# Designing an antibody Fv against a DUF982 protein

The target was a DUF982 domain-containing protein from Ensifer.

Target sequence (residues named without a prefix): MVESWNKCVIISLPELDGAQIVWTPNKATVLLGENWPAASGVAYFDAVDKCSDAMVGTYPWEQVRVAFIAAIAEAKVTRLR

Starting Fv (heavy chain H: and light chain L:, each numbered sequentially): VH: EVQLQESGPSLVKPSQTLSLTCSVTGDSLMLVVVSWIRKFPGNKLEYMGYIKQNGNAGYHPSLKSRISITRDTSKNQYYLQLNSVTTEDTATYYCASNVLSVWGAGTTVTVSS VL: DIVLTQSPATLSVTPGDSVSLSCRASQSVLIYLHWYQQKSHESPRLLIKYANELLSGIPSRFSGSGSGTDFTLSINSVETEDFGMYFCQQTLQVPWTFGGGTKLEIK

Predicted complex (target, then binder):
Amino acid sequence: MVESWNKCVIISLPELDGAQIVWTPNKATVLLGENWPAASGVAYFDAVDKCSDAMVGTYPWEQVRVAFIAAIAEAKVTRLR
Amino acid sequence: EVQLQESGPSLVKPSQTLSLTCSVTGDSLMLVVVSWIRKFPGNKLEYMGYIKQNGNAGYHPSLKSRISITRDTSKNQYYLQLNSVTTEDTATYYCASNVLSVWGAGTTVTVSS
Amino acid sequence: DIVLTQSPATLSVTPGDSVSLSCRASQSVLIYLHWYQQKSHESPRLLIKYANELLSGIPSRFSGSGSGTDFTLSINSVETEDFGMYFCQQTLQVPWTFGGGTKLEIK
């Protein structure tokens, strides 16, 4: 059985075609590293840290979702849901 | 678990370019950002800059004119280049993962004639 | 840049003493303040992140407190393996900056 957030986060990134549907810290980690806008502030690095902790089981997955949304807002990434 | 190790010359002459390599081994699934940090004689630490997996880098403003951080995704290696070095660049250089959670062993570089 | 000032520069103690190390920021860093230990001939080791979150595997005698501009690292009953350098670091604003360090040494 695959674990996921209770609600996904849906975003649009300039480098990628189509909406990105994010259910997990794992997918969030990939987007933060591979496809995130160049400017990065405190919310970006907080999300990176919390995703890492969640993937090794030391941080609650739903709170990672909150940190990821903050990084989206900081970077002014279009959030569709 | 990720492991990092720095390599490069231990002695560089003034006005030359310092080039270092950070080699990453182990499980790098969680590796998002690699940073370079240096420690001067006298125990002062300086954050030099970082690079994301997509190649986007950010630099300390005082170094921006002479620093370059790059990577080779096929080799899982990250590179520091510091141009026009002086004796004031003598330091131990470290690479570190993400929010500096895992550090390499460090490599000491002396800049001297 | 955000300047972090650590005091005292050197703290001489006997094993068993309890100590507090200070880190003060030139402007608020909220809770984005982290503590590192560096022993002789070793790399820095992250002890505490976000002012008060103790990393897994770090002894419970270490604790952190504070927010904004004033932060404290406390060691309850210092052990011989605790001697070395301690640095604070802020991650609110790039470039990230470190304090000048506190050397914890045997009296």

All structures and outcomes described here were predicted by computation, and none was checked by experiment.

## The heavy-chain loops

The first design carried H:Met30Thr, in CDR-H1, and scored above the starting Fv. The methionine had rested against Ser52, Met55 and Val56 on a target helix. Threonine kept Ser52 and Met55 but no longer reached Val56, and H:Asn54 lost its hydrogen bond to the backbone of Trp36. These losses did not explain the gain, although a short side chain may cost less to hold still than a flexible methionine. This design became the template, the best so far and the base for further substitutions.

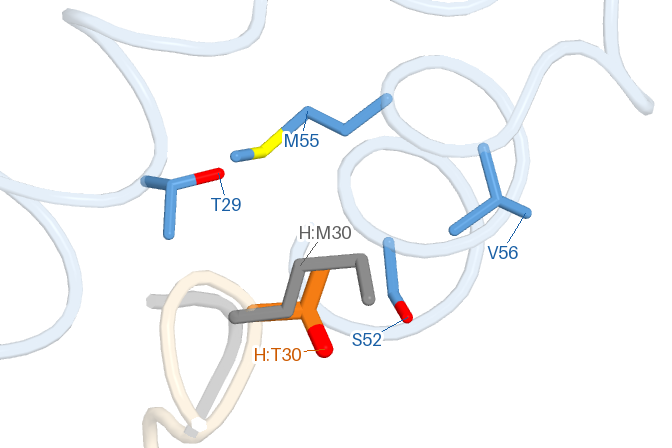
H:Met30Thr, with the old side chain in gray, the new one in orange, and target residues Thr29, Ser52, Met55 and Val56 in blue. Each close-up shows one of several predicted models, with close polar atoms joined by dashes; a bond that most other predictions lack is treated as absent in the text.

Pairing H:Gln53Arg in CDR-H2 with H:Val99Met in CDR-H3 was predicted to be harmless, scoring about level with the template. Arginine stayed against Gly33 and formed a salt bridge with Glu34, but the glutamine's main-chain hydrogen bond to Gly33 disappeared. Methionine covered Phe45 and Asp49, as valine had. Elsewhere, H:Val32 parted from Leu32 and H:Val33 from Tyr44. Gains and losses may have cancelled, and the template was unchanged.

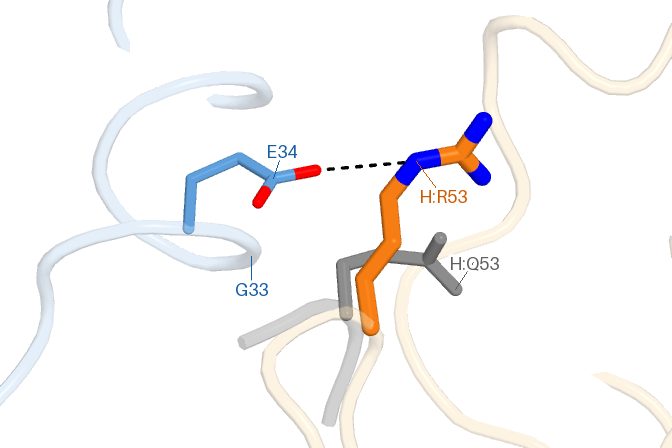
H:Gln53Arg beside target residues Gly33 and Glu34.

## The helix face from Val42 to Asp53

A design combining H:Val32Phe, H:Val33Ile, L:Lys49Arg and L:Leu92Met scored far below the template. It could not be placed reliably on the target, so only the old contacts offered clues. The CDR-H1 valines had met a hydrophobic surface, H:Val32 at Leu32 and Val48, and H:Val33 at Tyr44 and Phe45. The framework residue L:Lys49 had formed salt bridges with Asp49 and Asp53, while L:Leu92 had only grazed Val42. Larger side chains may have crowded a close fit, but no single substitution could be blamed.

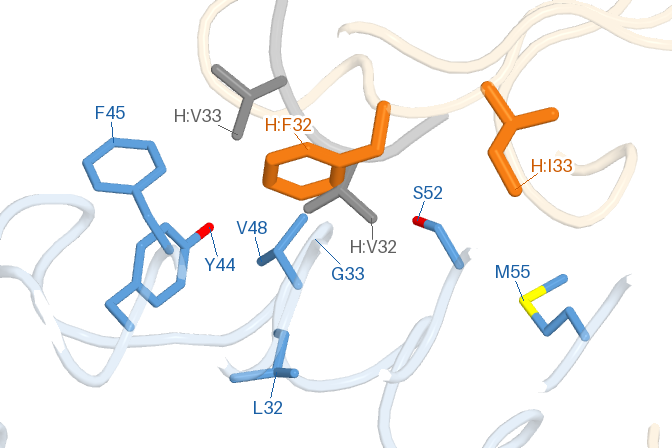
H:Val32Phe and H:Val33Ile with target residues Leu32, Gly33, Tyr44, Phe45, Val48, Ser52 and Met55.

On its own, L:Tyr32Met in CDR-L1 was predicted to be very harmful. Both tyrosine and methionine lay against Val42, so a change of partner could not account for the drop. A plausible inference was that the broad, rigid ring covered the valine, or braced neighbouring loops, in a way that a flexible chain could not.

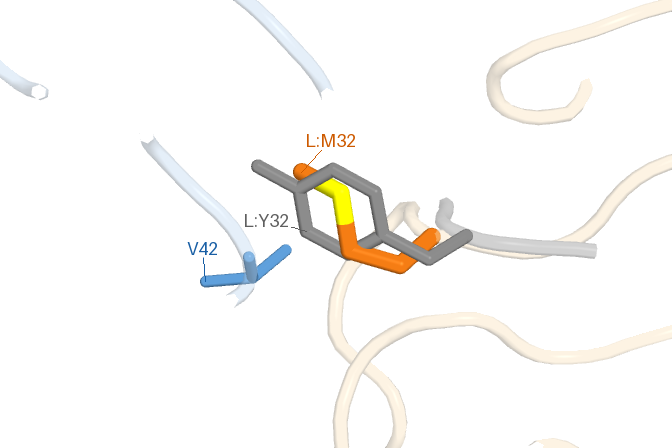
L:Tyr32Met next to target residue Val42.

Together, H:Tyr50Asp, H:Lys52Thr, L:Tyr32Val and L:Tyr50Asn scored far below the template. Previously, H:Tyr50 had leaned on Phe45, L:Tyr32 had covered Val42, and L:Tyr50 in CDR-L2 had hydrogen-bonded to Asp46. H:Lys52 had reached from CDR-H2 past Tyr44 to donate hydrogen bonds to Ser40 and the backbone of Pro37 and Ala38.

With these side chains shortened, the Fv was modelled in a different pose. H:Asp50 formed a salt bridge with Arg81, H:Thr52 met Ile10, L:Val32 brushed Ala73, and L:Asn50 had no consistent partner. Removing so much aromatic surface along with the lysine probably left too little to hold the original site.

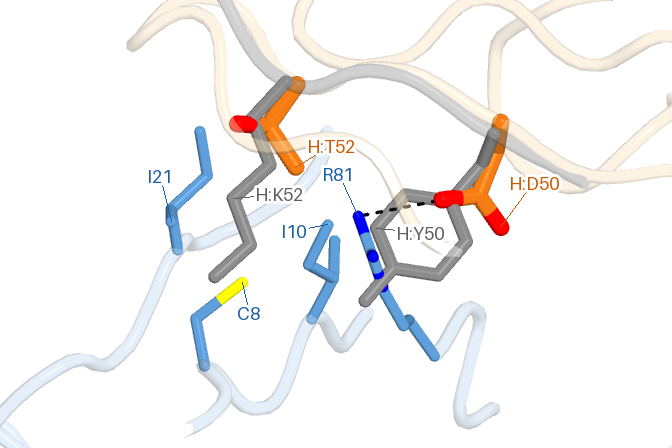
H:Lys52Thr and H:Tyr50Asp, with the old binder laid onto the new pose, near target residues Cys8, Ile10, Ile21 and Arg81.

## CDR-H1 and the helix end at Met55

The combination of H:Thr30Leu, H:Tyr50Met, H:Val99Met and L:Tyr50Asn was predicted to be strongly harmful. No dependable binding arrangement emerged. In the template, H:Thr30 had touched Ser52 and Met55, H:Tyr50 and H:Val99 had shared Phe45, and L:Tyr50 had bonded to Asp46. Since H:Val99Met had been tolerated in an earlier pair, suspicion fell more on the lost tyrosines or the bulkier residue at H:30, though these effects were not separated.

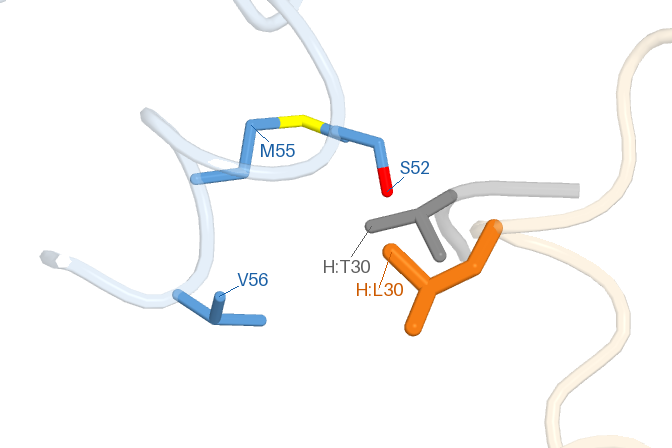
H:Thr30Leu with target residues Ser52, Met55 and Val56.

With H:Thr30Met, H:Gln53Ser, L:Asn52Ser and L:Glu53Thr, the next design scored below the template. The restored methionine touched Met55 and Val56 but left Ser52, and H:Ser53 stayed near Gly33 without the main-chain hydrogen bond. Neither CDR-L2 position engaged the target steadily before or after, although nearby L:Tyr50 gained a hydrogen bond to Asp49. The CDR-H1 valines again lost Leu32 and Tyr44. The decline agreed with the earlier preference for threonine at H:30, without proving that this was the cause.

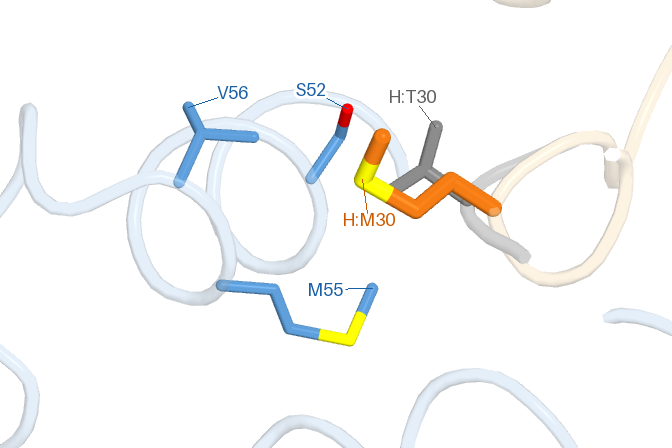
H:Thr30Met alongside target residues Ser52, Met55 and Val56.

A related set, H:Thr30Met, H:Gln53Ser, L:Glu53Thr and L:Trp96Phe, scored far below the template. H:Met30 now touched only Met55, H:Ser53 again lacked the bond to Gly33, and H:Val32 lost Leu32, while L:Tyr50 gained its bond to Asp49. In CDR-L3, phenylalanine still met Phe45, as tryptophan had. The smaller ring may have enclosed Phe45 less fully, which would explain a steeper fall than in the preceding design. That comparison was imperfect, because the two also differed at L:52.

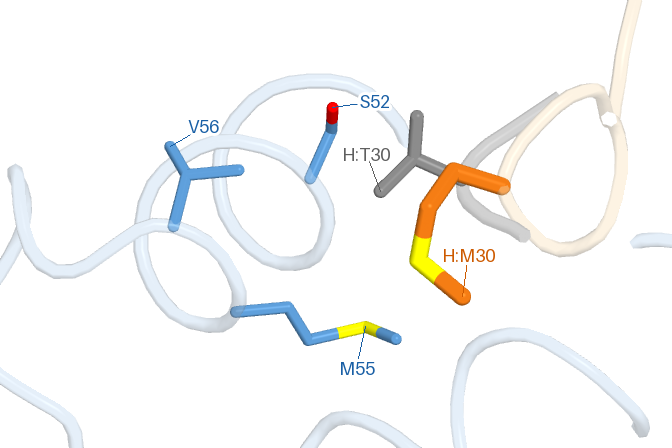
H:Thr30Met in this design, shown with target residues Ser52, Met55 and Val56.

## CDR-H2 and the loop from Trp36 to Ser40

Introducing H:Leu29Ala, H:Tyr50Trp, H:Lys52Tyr and L:Tyr50Arg was predicted to be harmful. Alanine, like leucine, made only glancing contact with Thr29 and Met55. H:Tyr52 remained against Tyr44, but exchanged the lysine's hydrogen bonds for packing and a backbone bond at Ala39. H:Trp50 left Phe45 and merely skimmed Ser40, and H:Val33 lost both Tyr44 and Phe45.

In place of the tyrosine's hydrogen bond, L:Arg50 made salt bridges with Asp46 and Asp49, but it also pressed against the like-charged Lys50 of the target. That repulsion and the poorer packing around Phe45 may have outweighed the new ion pairs.

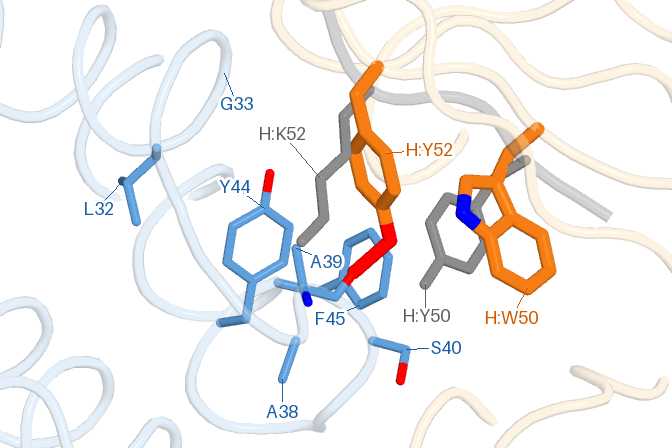
H:Lys52Tyr and H:Tyr50Trp among target residues Leu32, Gly33, Ala38, Ala39, Ser40, Tyr44 and Phe45.

The design bearing H:Thr30Ser, H:Lys52Arg, H:Gln53Arg and H:Val99Met scored on a par with the template and was not carried forward. Serine kept the threonine's partners and added a hydrogen bond to Ser52. H:Arg52 bonded to the backbone from Trp36 through Ala39, and to Ser40 and Tyr44, as suited a positively charged donor facing a loop's exposed oxygens. H:Arg53 lay against Gly33 and Glu34 without a salt bridge or the former main-chain bond, and H:Met99 kept Phe45 and Asp49. The CDR-H1 valines lost Leu32 and Tyr44. The richer network brought no net gain, perhaps because polar groups must give up bonds to water to form it.

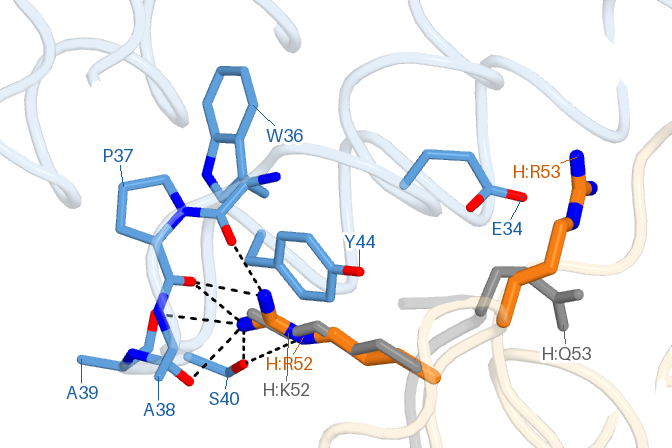
H:Lys52Arg and H:Gln53Arg with target residues Glu34, Trp36, Pro37, Ala38, Ala39, Ser40 and Tyr44.

## The aspartate patch and the rim

H:Val99Ile together with L:Lys49His was predicted to be very harmful. The Fv had no trustworthy placement afterwards. Valine had fitted against Phe45 and Asp49, and lysine had paired with Asp49 and Asp53. Histidine is shorter and mostly uncharged at neutral pH, so loss of those salt bridges was a likely cause. A poor fit of the branched isoleucine could not be excluded.

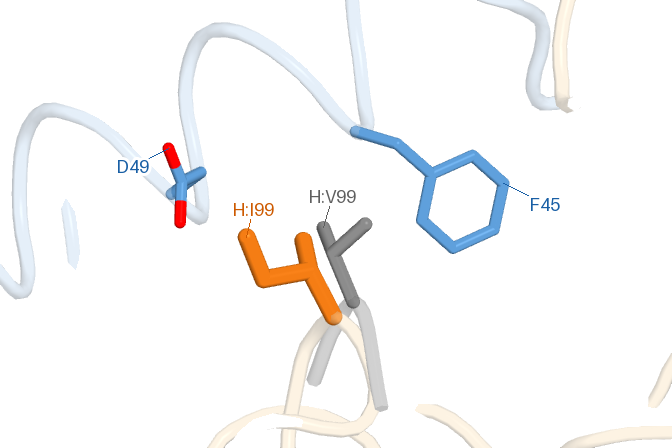
H:Val99Ile, with the variant laid onto the earlier design's pose, beside target residues Phe45 and Asp49.

The pair H:Leu29Ile and L:Leu92Asp scored below the template. Isoleucine settled against Met55, whereas leucine had only brushed it and Thr29. At L:92, old and new residues alike scarcely reached Val42. The contacts gave no clear explanation, though an added negative charge may have been unwelcome opposite a helix carrying Asp46, Asp49 and Asp53.

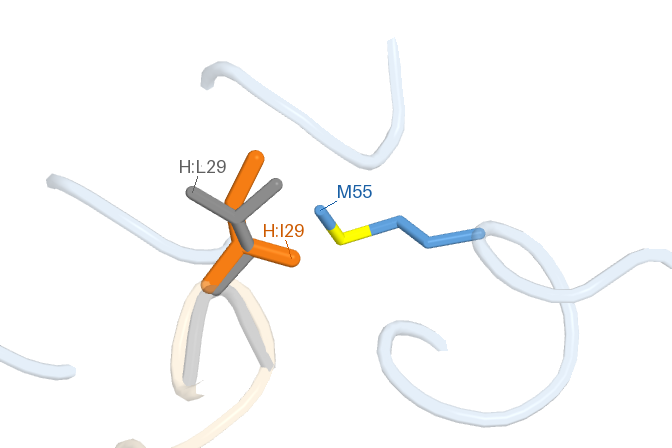
H:Leu29Ile next to target residue Met55.

When L:Tyr50Leu was combined with L:Thr91Glu, the design scored far below the template. Its position on the target was too uncertain to read new contacts. Leucine had no hydroxyl to replace the tyrosine's bond to Asp46, and glutamate put a charge where threonine had lightly touched the nonpolar Val42. Either change could have disturbed this side of the interface.

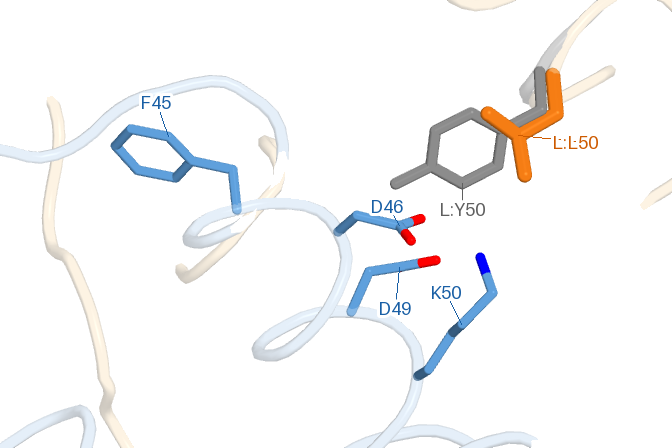
L:Tyr50Leu, with the variant laid onto the earlier design's pose, near target residues Phe45, Asp46, Asp49 and Lys50.

A design joining H:Gln53Arg, H:Val99Met, L:Glu53Thr and L:Thr91Ser scored above the template. Arginine traded the main-chain bond to Gly33 for a salt bridge with Glu34 and lay against both residues. Methionine kept Phe45 and Asp49, and the CDR-H1 valines lost Leu32 and Tyr44. L:Thr53 had no regular partner, and L:Ser91 grazed Val42, each like its predecessor. L:Tyr50 gained a hydrogen bond to Asp49.

Because the heavy-chain pair alone had been neutral, the light-chain pair appeared to make the difference in this setting. Removing a glutamate may have eased repulsion from the aspartates, and the added L:Tyr50 bond accompanied every design with L:Glu53Thr. The earlier ones had nevertheless scored below the template, and L:Thr91Ser was never tried separately. All four substitutions passed into the new template.

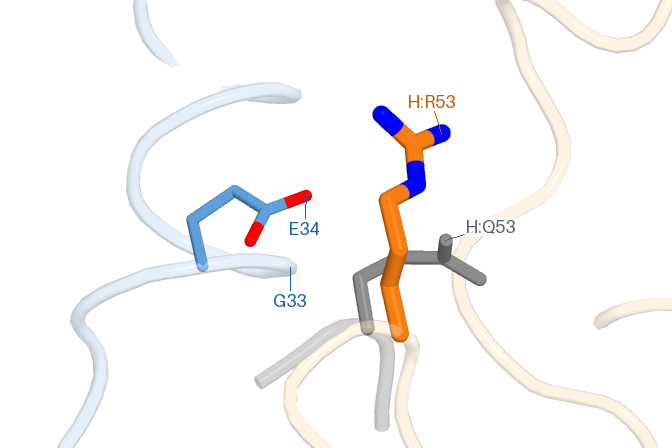
H:Gln53Arg in this design, shown with target residues Gly33 and Glu34.

Adding H:Ser28Thr and L:Val94Leu to that template was predicted to be helpful, and both were kept. Neither serine nor threonine at H:28 made lasting contact with the target. Valine at L:94 had also stood clear, but the longer leucine just reached Ser40 and Phe45. It may have extended the nonpolar cover around Phe45, although the contact was faint and the two substitutions were not isolated.

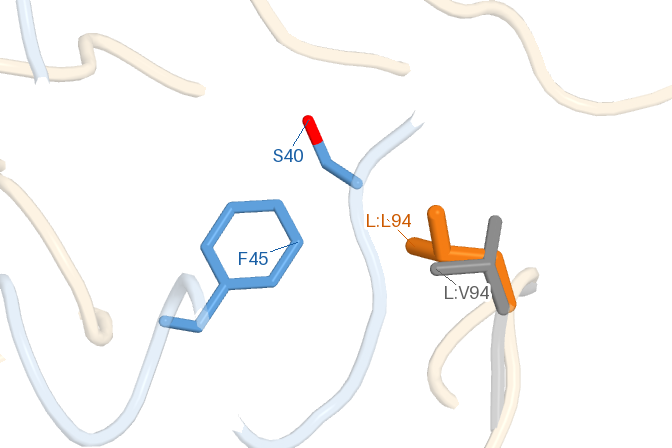
L:Val94Leu near target residues Ser40 and Phe45.

## The interface as a whole

This last design was the best overall, scoring far above the starting Fv with a confidently predicted interface. It carried H:Ser28Thr, H:Met30Thr, H:Gln53Arg, H:Val99Met, L:Glu53Thr, L:Thr91Ser and L:Val94Leu.

Final Fv: VH: EVQLQESGPSLVKPSQTLSLTCSVTGDTLTLVVVSWIRKFPGNKLEYMGYIKRNGNAGYHPSLKSRISITRDTSKNQYYLQLNSVTTEDTATYYCASNMLSVWGAGTTVTVSS VL: DIVLTQSPATLSVTPGDSVSLSCRASQSVLIYLHWYQQKSHESPRLLIKYANTLLSGIPSRFSGSGSGTDFTLSINSVETEDFGMYFCQQSLQLPWTFGGGTKLEIK

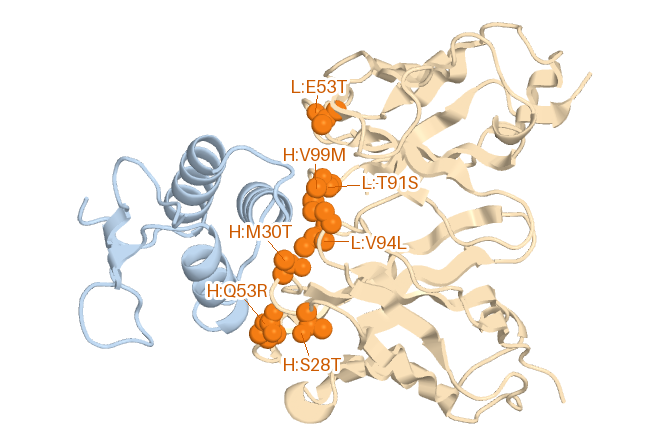
The whole final complex, with the target in pale blue, the binder in pale orange, and side chains that differ from the start as orange spheres.

The predictions favored a hydrophobic centre built around the target's Phe45, with aromatic H:Tyr50 and L:Trp96, compact H:Val33, and valine or methionine at H:99. Beside it, H:Val32 and H:Asn98 covered Val48, while L:Tyr32 and L:Leu92 covered Val42. The case for keeping L:Tyr32 was the most direct, since most other positions changed only in groups.

Around that centre, they favored positive charges and hydrogen-bond donors: L:Lys49 for Asp49 and Asp53, L:Tyr50 for Asp46 and Asp49, and lysine or arginine at H:52 for the target loop. Arginine at H:53 was accommodated beside Glu34, with H:Asn54 bonding to the adjacent backbone. At the rim, the preferred designs had small polar residues at H:30, L:53 and L:91, and leucine at L:94.

The predictions argued against designs that enlarged the CDR-H1 valines, replaced the interface aromatics or L:Lys49, or put acidic residues at L:91 or L:92.